The target was ribosome-binding factor A from Clostridium novyi: MARYRLGRINEEVKKEISNIIRDDIHDPRLTGMVSVTRVEVTNDLRYAKVFISIFGSDESKTETLEALKSSAGFIRREVGHRVKLRYTPEILLELDESIEHGMHINDLLSNLKEKKRNDNR

The starting binder was a nanobody (VHH): EVQLVESGGGLVQPGGSLRLSCAASGFTVDDYYMGWFRQAPGQEREFVALIKPDSDRTDYSDSAKGRFTISRDNAKNTVYLQMNSLKPEDTGVYFCAAQLGTGRGRGVVGEIYWGQGTQVTVSS

Backbone model:
């Protein structure tokens, strides 16, 4: 039996969800800057926790969150077409407030070592 | 590869104006969300303005509305922040930001890139 690695699945789902939000959601309420910071897919592939950060005015953050929540079914269907898993997980949106420390993130993200370490988890 | 270089900061009297520039390389500014943030010493970085890809649609913090204008010049691959009616509370380091997506096998997944910042000081 072929085995799969959750770390690779998490990164592939993260990539495709980021693309879907950027390119394929045309809801006019999608007004803030959105970053998908982390995805955690359960071992049984039933759920994907999708951590997002939203920058913008408070009004824009609220509008953006509403747009993403109303698009959750569309996002799940697109993930199913783009990521070849045995089962397409349900999408659970979570706010990631750690992005508020942006200057520390910039230092970490300029370093390729952080990417390699994350792949080993 | 990806670079954001801010310029145009300086010392200005209250009520004055400055225009900040963010020259980008490694990507096209029209394709991504671009924004300006600022940080006073000892404080968290705060949102100022953003401009959306493929449009002139913008968003501003309450403190920036009516005084600041974000814009972009695609020919120069540069984003601007026109700051008018400056107040001492606007003092800080201003950072350009780009939200680079994960599409097409390029870039940092779900990441916001930051420039090094340009100092703005509003004082009489």
């Amino acid at each position: 039996m072929a085995r799969y690695r959750l770390g690779r699945i998490n990164e592939e789902v993260k990539k495709e969800i980021s693309n879907i939000i950027r390119d394929d959601i045309h809801d006019p309420r999608l007004t803030g800057m959105v970053s998908v910071t982390r995805v955690e897919v359960t071992n049984d592939l039933r759920y994907a926790k999708v951590f997002i950060s939203i920058f913008g005015s408070d009004e824009s953050k609220t509008e953006t969150l509403e747009a993403l929540k109303s698009s959750a079914g569309f996002i799940r269907r697109e993930v199913g077409h783009r990521v070849k898993l045995r089962y397409t997980p349900e999408i659970l949106l979570e706010l990631d407030e750690s992005i508020e420390h942006g200057m520390h993130i910039n230092d970490l993200l300029s370093n390729l070592k952080e990417k390699k370490r994350n792949d080993n988890r | 590869e990806v670079q954001l270089v801010e310029s145009g900061g300086g010392l200005v009297q209250p009520g004055g104006s400055l225009r900040l520039s963010c020259a980008a390389s490694g990507f096209t500014v029209d394709d991504y969300y671009m924004g300006w943030f600022r940080q006073a010493p000892g404080q968290e970085r705060e949102f100022v303005a953003l401009i959306k890809p493929d449009s002139d649609r913008t968003d501003y913090s309450d403190s920036a509305k009516g005084r600041f204008t974000i814009s972009r010049d695609n020919a120069k691959n540069t984003v601007y922040l026109q700051m008018n009616s400056l107040k001492p509370e606007d003092t800080g380091v201003y950072f350009c930001a780009a939200q680079l997506g994960t599409g097409r096998g390029r870039g940092v997944v779900g990441e916001i890139y930051w420039g090094q910042g340009t100092q703005v000081t509003v004082s009489s």

The modelled site covered a target helix from Lys14 to Arg22, the following loop, the Met33 to Thr37 strand and a patch from Phe55 to Glu63. Residues are numbered sequentially along each chain, not by an antibody scheme. All structures and effects on binding were computed from a model's assessment of the interface, not measured.

The first mutant changed valine 109 to isoleucine in the binder's CDR3. The starting design had no reliable pose, so the valine's contacts were unknown. The predicted outcome was no change in binding. The mutant could not be placed reliably either, and the start remained the working design.

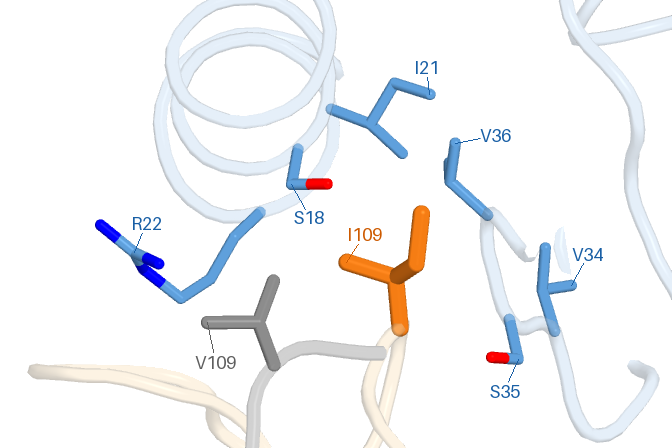
Valine 109 to isoleucine near target Ser18, Ile21 and Val36, with the old binder overlaid on the new pose (old side chain gray, new orange, target blue). Each close-up shows one of several predicted models, with close polar atoms joined by dashes; a bond that most other predictions lack is treated as absent in the text.

Glycine 103 to threonine altered another CDR3 residue with no assignable partners. Put simply, the binder was expected to stick just as before. Its pose stayed uncertain, and the glycine was retained.

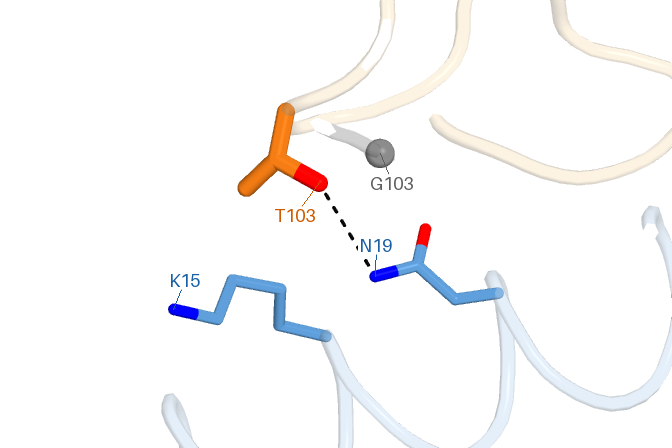
Glycine 103 to threonine, with target Lys15 and Asn19.

Aspartate 59 to asparagine in CDR2 was paired with glycine 103 to serine, both at positions without known contacts. The pair was predicted to be detrimental and was dropped. With no trustworthy pose, neither mutation could be singled out.

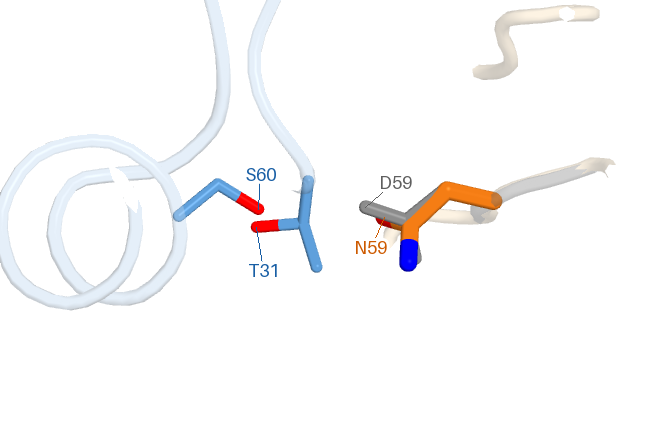
Aspartate 59 to asparagine near target Thr31 and Ser60, with the old binder overlaid on the new pose.

Isoleucine 112 to valine shortened a CDR3 side chain whose surroundings were undefined. The computed outcome was unchanged binding. No dependable pose emerged, and the isoleucine stayed.

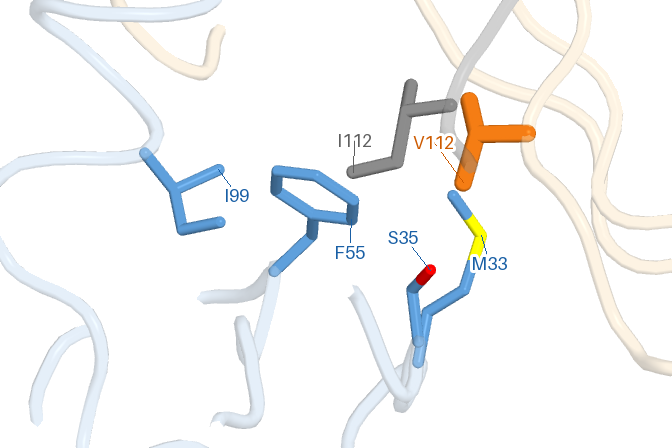
Isoleucine 112 to valine, with target Met33, Ser35 and Phe55.

Tyrosine 33 to tryptophan enlarged a CDR1 aromatic residue with no established contacts. The binder was predicted to stick more tightly, and this mutant became the working design. Trp33 lay against target Thr31, Gly32 and Met33, suggesting that its broad ring helped settle the binder where the loop joins the strand.

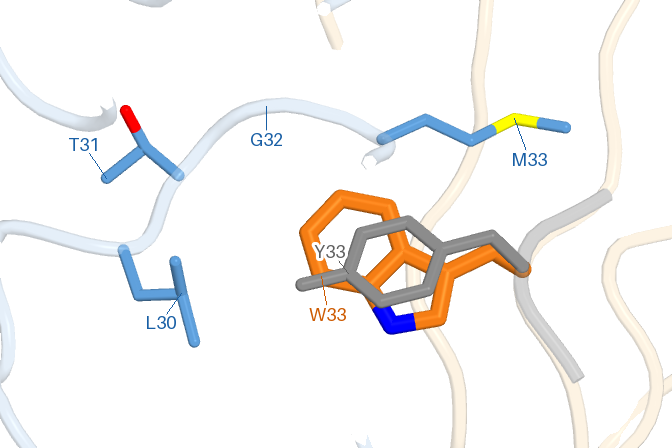
Tyrosine 33 to tryptophan, with target Leu30 through Met33.

Leucine 50 to arginine replaced a CDR2 residue that grazed target Met33, Phe55 and Gly56. It was predicted to be strongly detrimental and was discarded. The binder no longer had a reliable pose, perhaps because a long, charged side chain suited this largely nonpolar patch poorly.

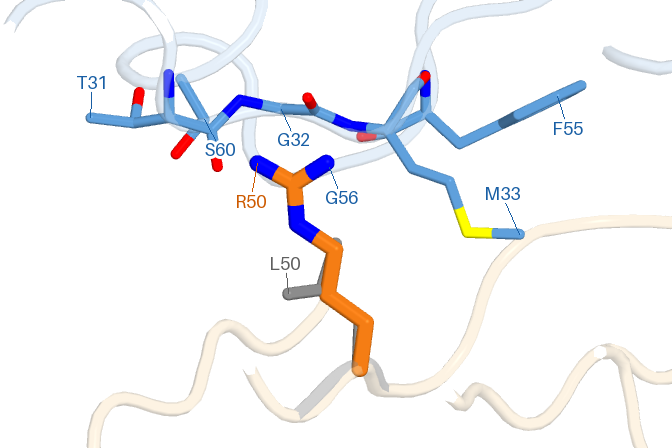
Leucine 50 to arginine, overlaid on the earlier pose, near target Met33, Phe55 and Gly56.

Glycine 110 to aspartate added a side chain where the CDR3 backbone hydrogen-bonded to target Ser35. The modelled outcome was improved binding, and the mutation was carried forward. The pose shifted, Asp110 had no consistent partner, and binder Glu44 lost its contact with target His101. These contacts did not explain the gain.

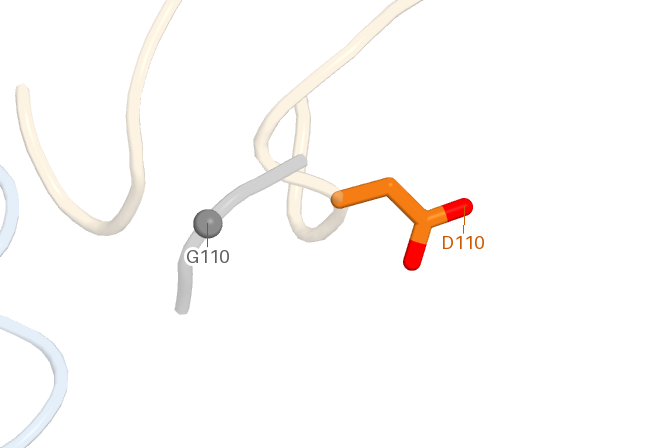
Glycine 110 to aspartate, with the old binder overlaid on the new pose and no target residue near enough to draw.

Arginine 104 to lysine kept the charge of a CDR3 residue that had no lasting target contact. The binder was expected to hold about as well as before, so the arginine stayed. Although the pose moved, lysine also found no steady partner, which probably explained the indifference.

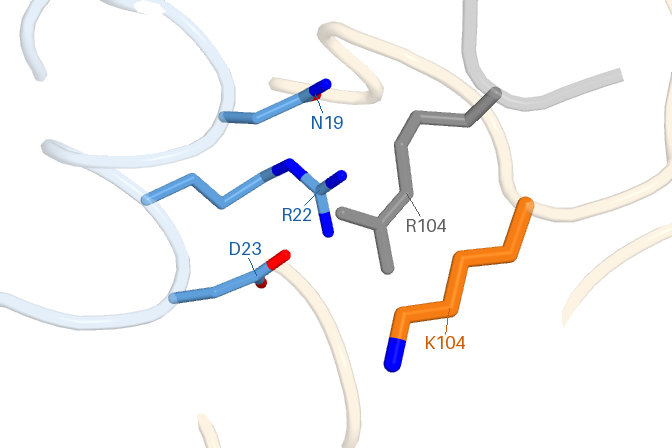
Arginine 104 to lysine, with target Asn19, Arg22 and Asp23.

Arginine 57 to leucine removed a CDR2 charge that brushed target Pro28 and Thr31. It was predicted to be neutral and was not kept. Leu57 only grazed Thr31 in a shifted pose. Binder Leu100 replaced Tyr32 against target Arg22, and hydrogen bonds formed to target Asp23 and Ser18, so gains and losses may have balanced.

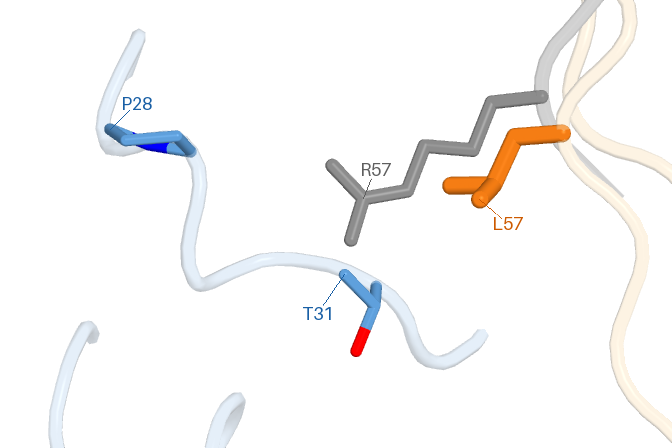
Arginine 57 to leucine, with target Pro28 and Thr31.

Isoleucine 112 to valine was tried again, now that the isoleucine rested on target Ser35 and Phe55. The predicted outcome was no change, and the working design stood. The binder shifted and Val112 met target Met33, suggesting that a smaller aliphatic residue could find comparable packing nearby.

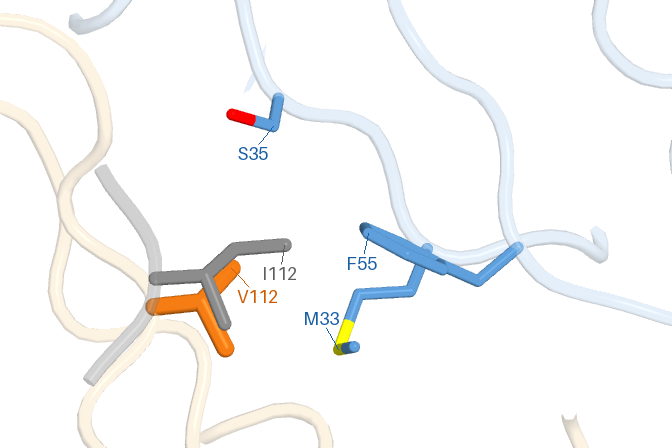
Isoleucine 112 to valine beside target Met33, Ser35 and Phe55.

Leucine 50 to aspartate came with threonine 102 to arginine in CDR3. The leucine had packed against target Met33, and the threonine against target Lys15. The binder was predicted to stick far less tightly, and both mutations were dropped. In the altered pose, Asp50 only skimmed target Thr31, Arg102 had no steady partner, and binder Asp62 approached the like-charged target Asp58. Either charge beside the methionine or repulsion from the lysine could have contributed.

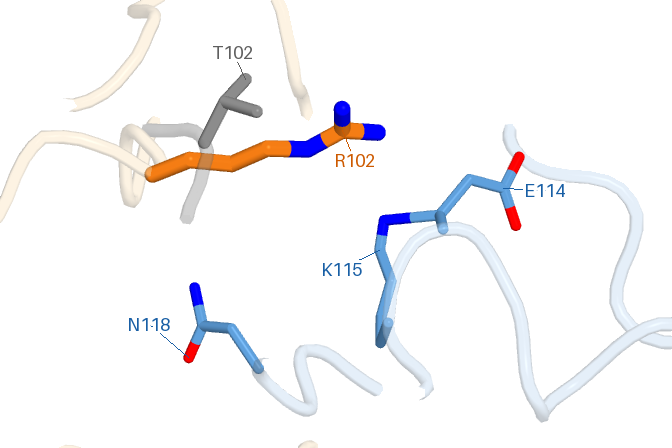
Threonine 102 to arginine near target Glu114, Lys115 and Asn118, with the old binder overlaid on the new pose.

Arginine 104 to threonine was combined with glutamate 111 to serine in CDR3. Arg104 lacked stable contacts, while Glu111 lay against target Ser35 and Val36 and hydrogen-bonded to Ser18 and the Val36 backbone. The pair was predicted to be beneficial and entered the working design. Thr104 lightly touched target Arg22, and Ser111 kept the bond to Val36. Binder Gln99 gained packing on target Val34, and the Asp110 backbone bonded to target Ser35 and Val36, although Ile112 left target Phe55. Shorter side chains may have let CDR3 sit closer along the strand, but neither mutation was tested alone.

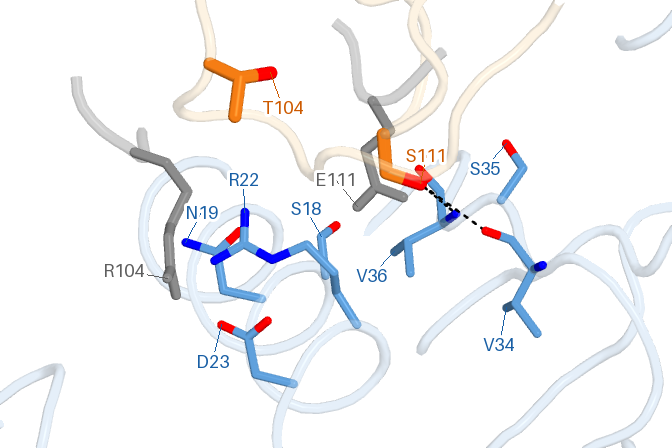
Arginine 104 to threonine and glutamate 111 to serine, with target Ser18, Arg22, Ser35 and Val36.

Isoleucine 112 to tyrosine put an aromatic ring where the binder touched target Met33 and Ser35. The computed outcome was a steep decline in binding, so the isoleucine was retained. Tyr112 reached target Ser35 and Phe55, but binder Asp110 lost its salt bridge to target Lys14, its backbone pairing with Val36 and its contact with Thr37. The bulkier ring probably pried this stretch of CDR3 off the strand.

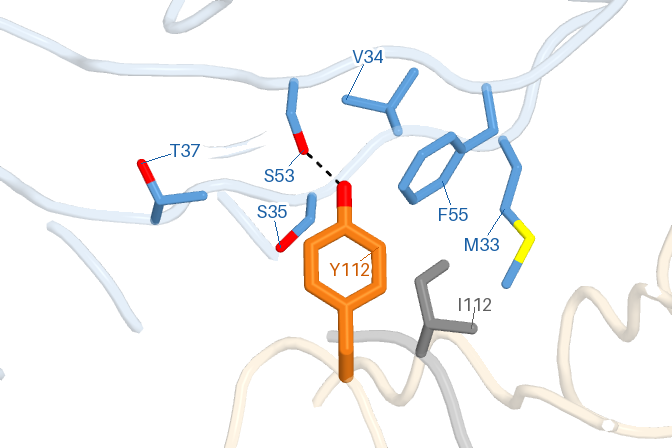
Isoleucine 112 to tyrosine, with target Met33, Ser35, Thr37 and Phe55.

Glutamine 99 to isoleucine and threonine 102 to glutamate were made together in CDR3. Gln99 had contacted target Met33 and Val34 and hydrogen-bonded to the Val34 backbone, while Thr102 leaned on target Lys15. The binder was expected to stick much more weakly, and the pair was rejected. Ile99 kept only Met33 and Glu102 stayed on Lys15, but the pose moved and binder Asp110 lost its hold on target Ser35 through Thr37. Isoleucine's side chain cannot hydrogen-bond, a plausible cause, though the glutamate could not be excluded.

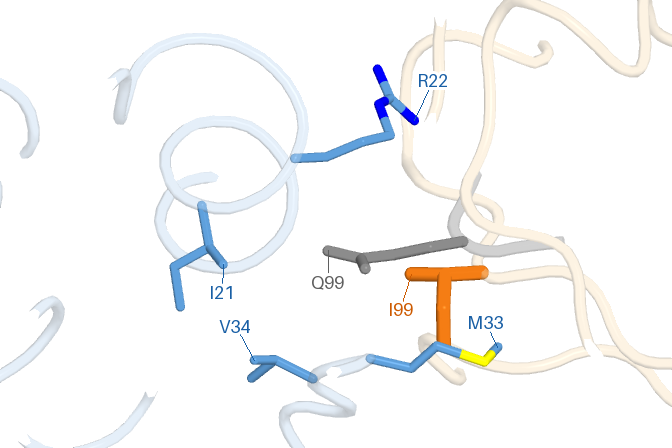
Glutamine 99 to isoleucine, with target Ile21, Arg22, Met33 and Val34.

Tryptophan 33 to threonine removed the CDR1 ring that covered target Thr31, Gly32 and Met33. It was predicted to benefit binding and was kept. Thr33 touched only Met33, but the pose shifted so that binder Lys52 lay on target Thr31 and hydrogen-bonded to the Leu30 and Gly32 backbones. Tryptophan may have packed better than tyrosine, while a small residue apparently did better still by letting the lysine reach the loop.

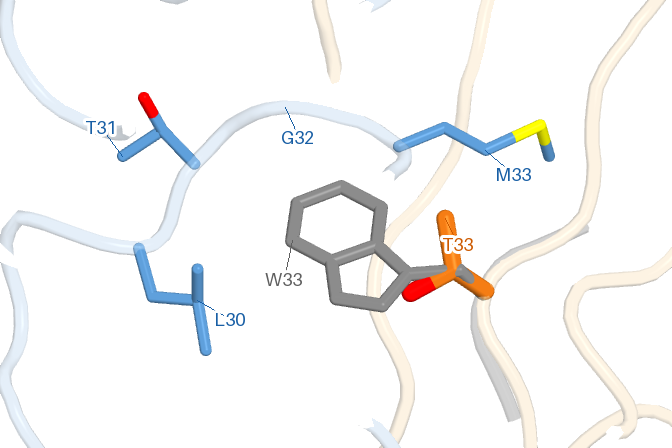
Tryptophan 33 to threonine, with target Leu30 through Met33.

Aspartate 59 to glutamate lengthened a CDR2 side chain that hydrogen-bonded to target Ser57, its backbone and Ser60. The predicted outcome was a large decline in binding, and the aspartate stayed. In a shifted pose, Glu59 lost those bonds, rested on target Thr31 and Ser60, and approached the like-charged target Glu63. The extra methylene probably carried the carboxylate past its partners, and new contacts elsewhere did not compensate.

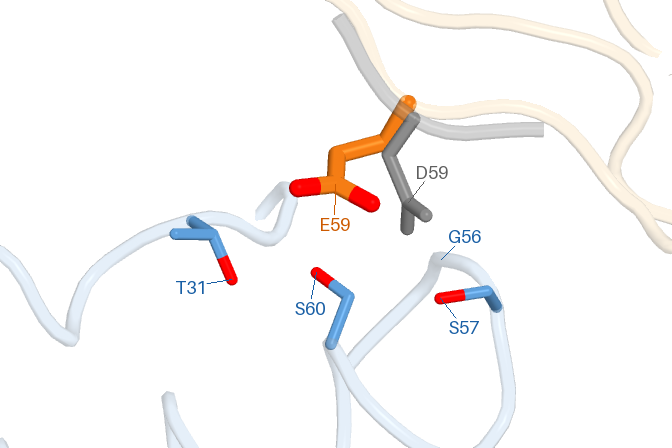
Aspartate 59 to glutamate, with target Thr31, Gly56, Ser57 and Ser60.

The best design carried tyrosine 33 to threonine, arginine 104 to threonine, glycine 110 to aspartate and glutamate 111 to serine. It had a confidently modelled interface and was predicted to bind far better than the start.

Its sequence was: EVQLVESGGGLVQPGGSLRLSCAASGFTVDDYTMGWFRQAPGQEREFVALIKPDSDRTDYSDSAKGRFTISRDNAKNTVYLQMNSLKPEDTGVYFCAAQLGTGTGRGVVDSIYWGQGTQVTVSS

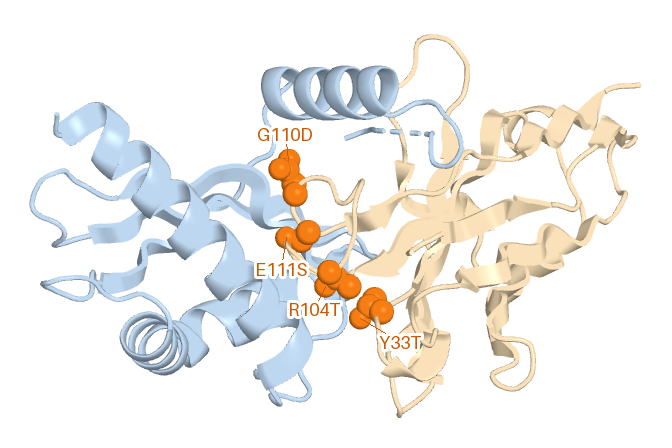
The final complex, with the target pale blue, the binder pale orange and side chains that differ from the start as orange spheres.

Against this target, the predictions favored a CDR3 laid along the Met33 to Thr37 strand by hydrogen bonds from Gln99, Ser111 and the Asp110 backbone, with a modest aliphatic residue at 112. On the target helix, binder Asp110 paired with Lys14, while threonines at 102 and 104 met Lys15 and Arg22. Framework Phe37 covered target Met33 and Phe55. The predictions also favored a small residue at binder position 33, leaving Lys52 room to reach the target loop, a nonpolar leucine at 50, and the short aspartate at 59 for target Ser57 and Ser60. They disfavored charge at 50, a longer acid at 59 and tyrosine at 112, along with paired mutations that removed Gln99 or put a charge at 102.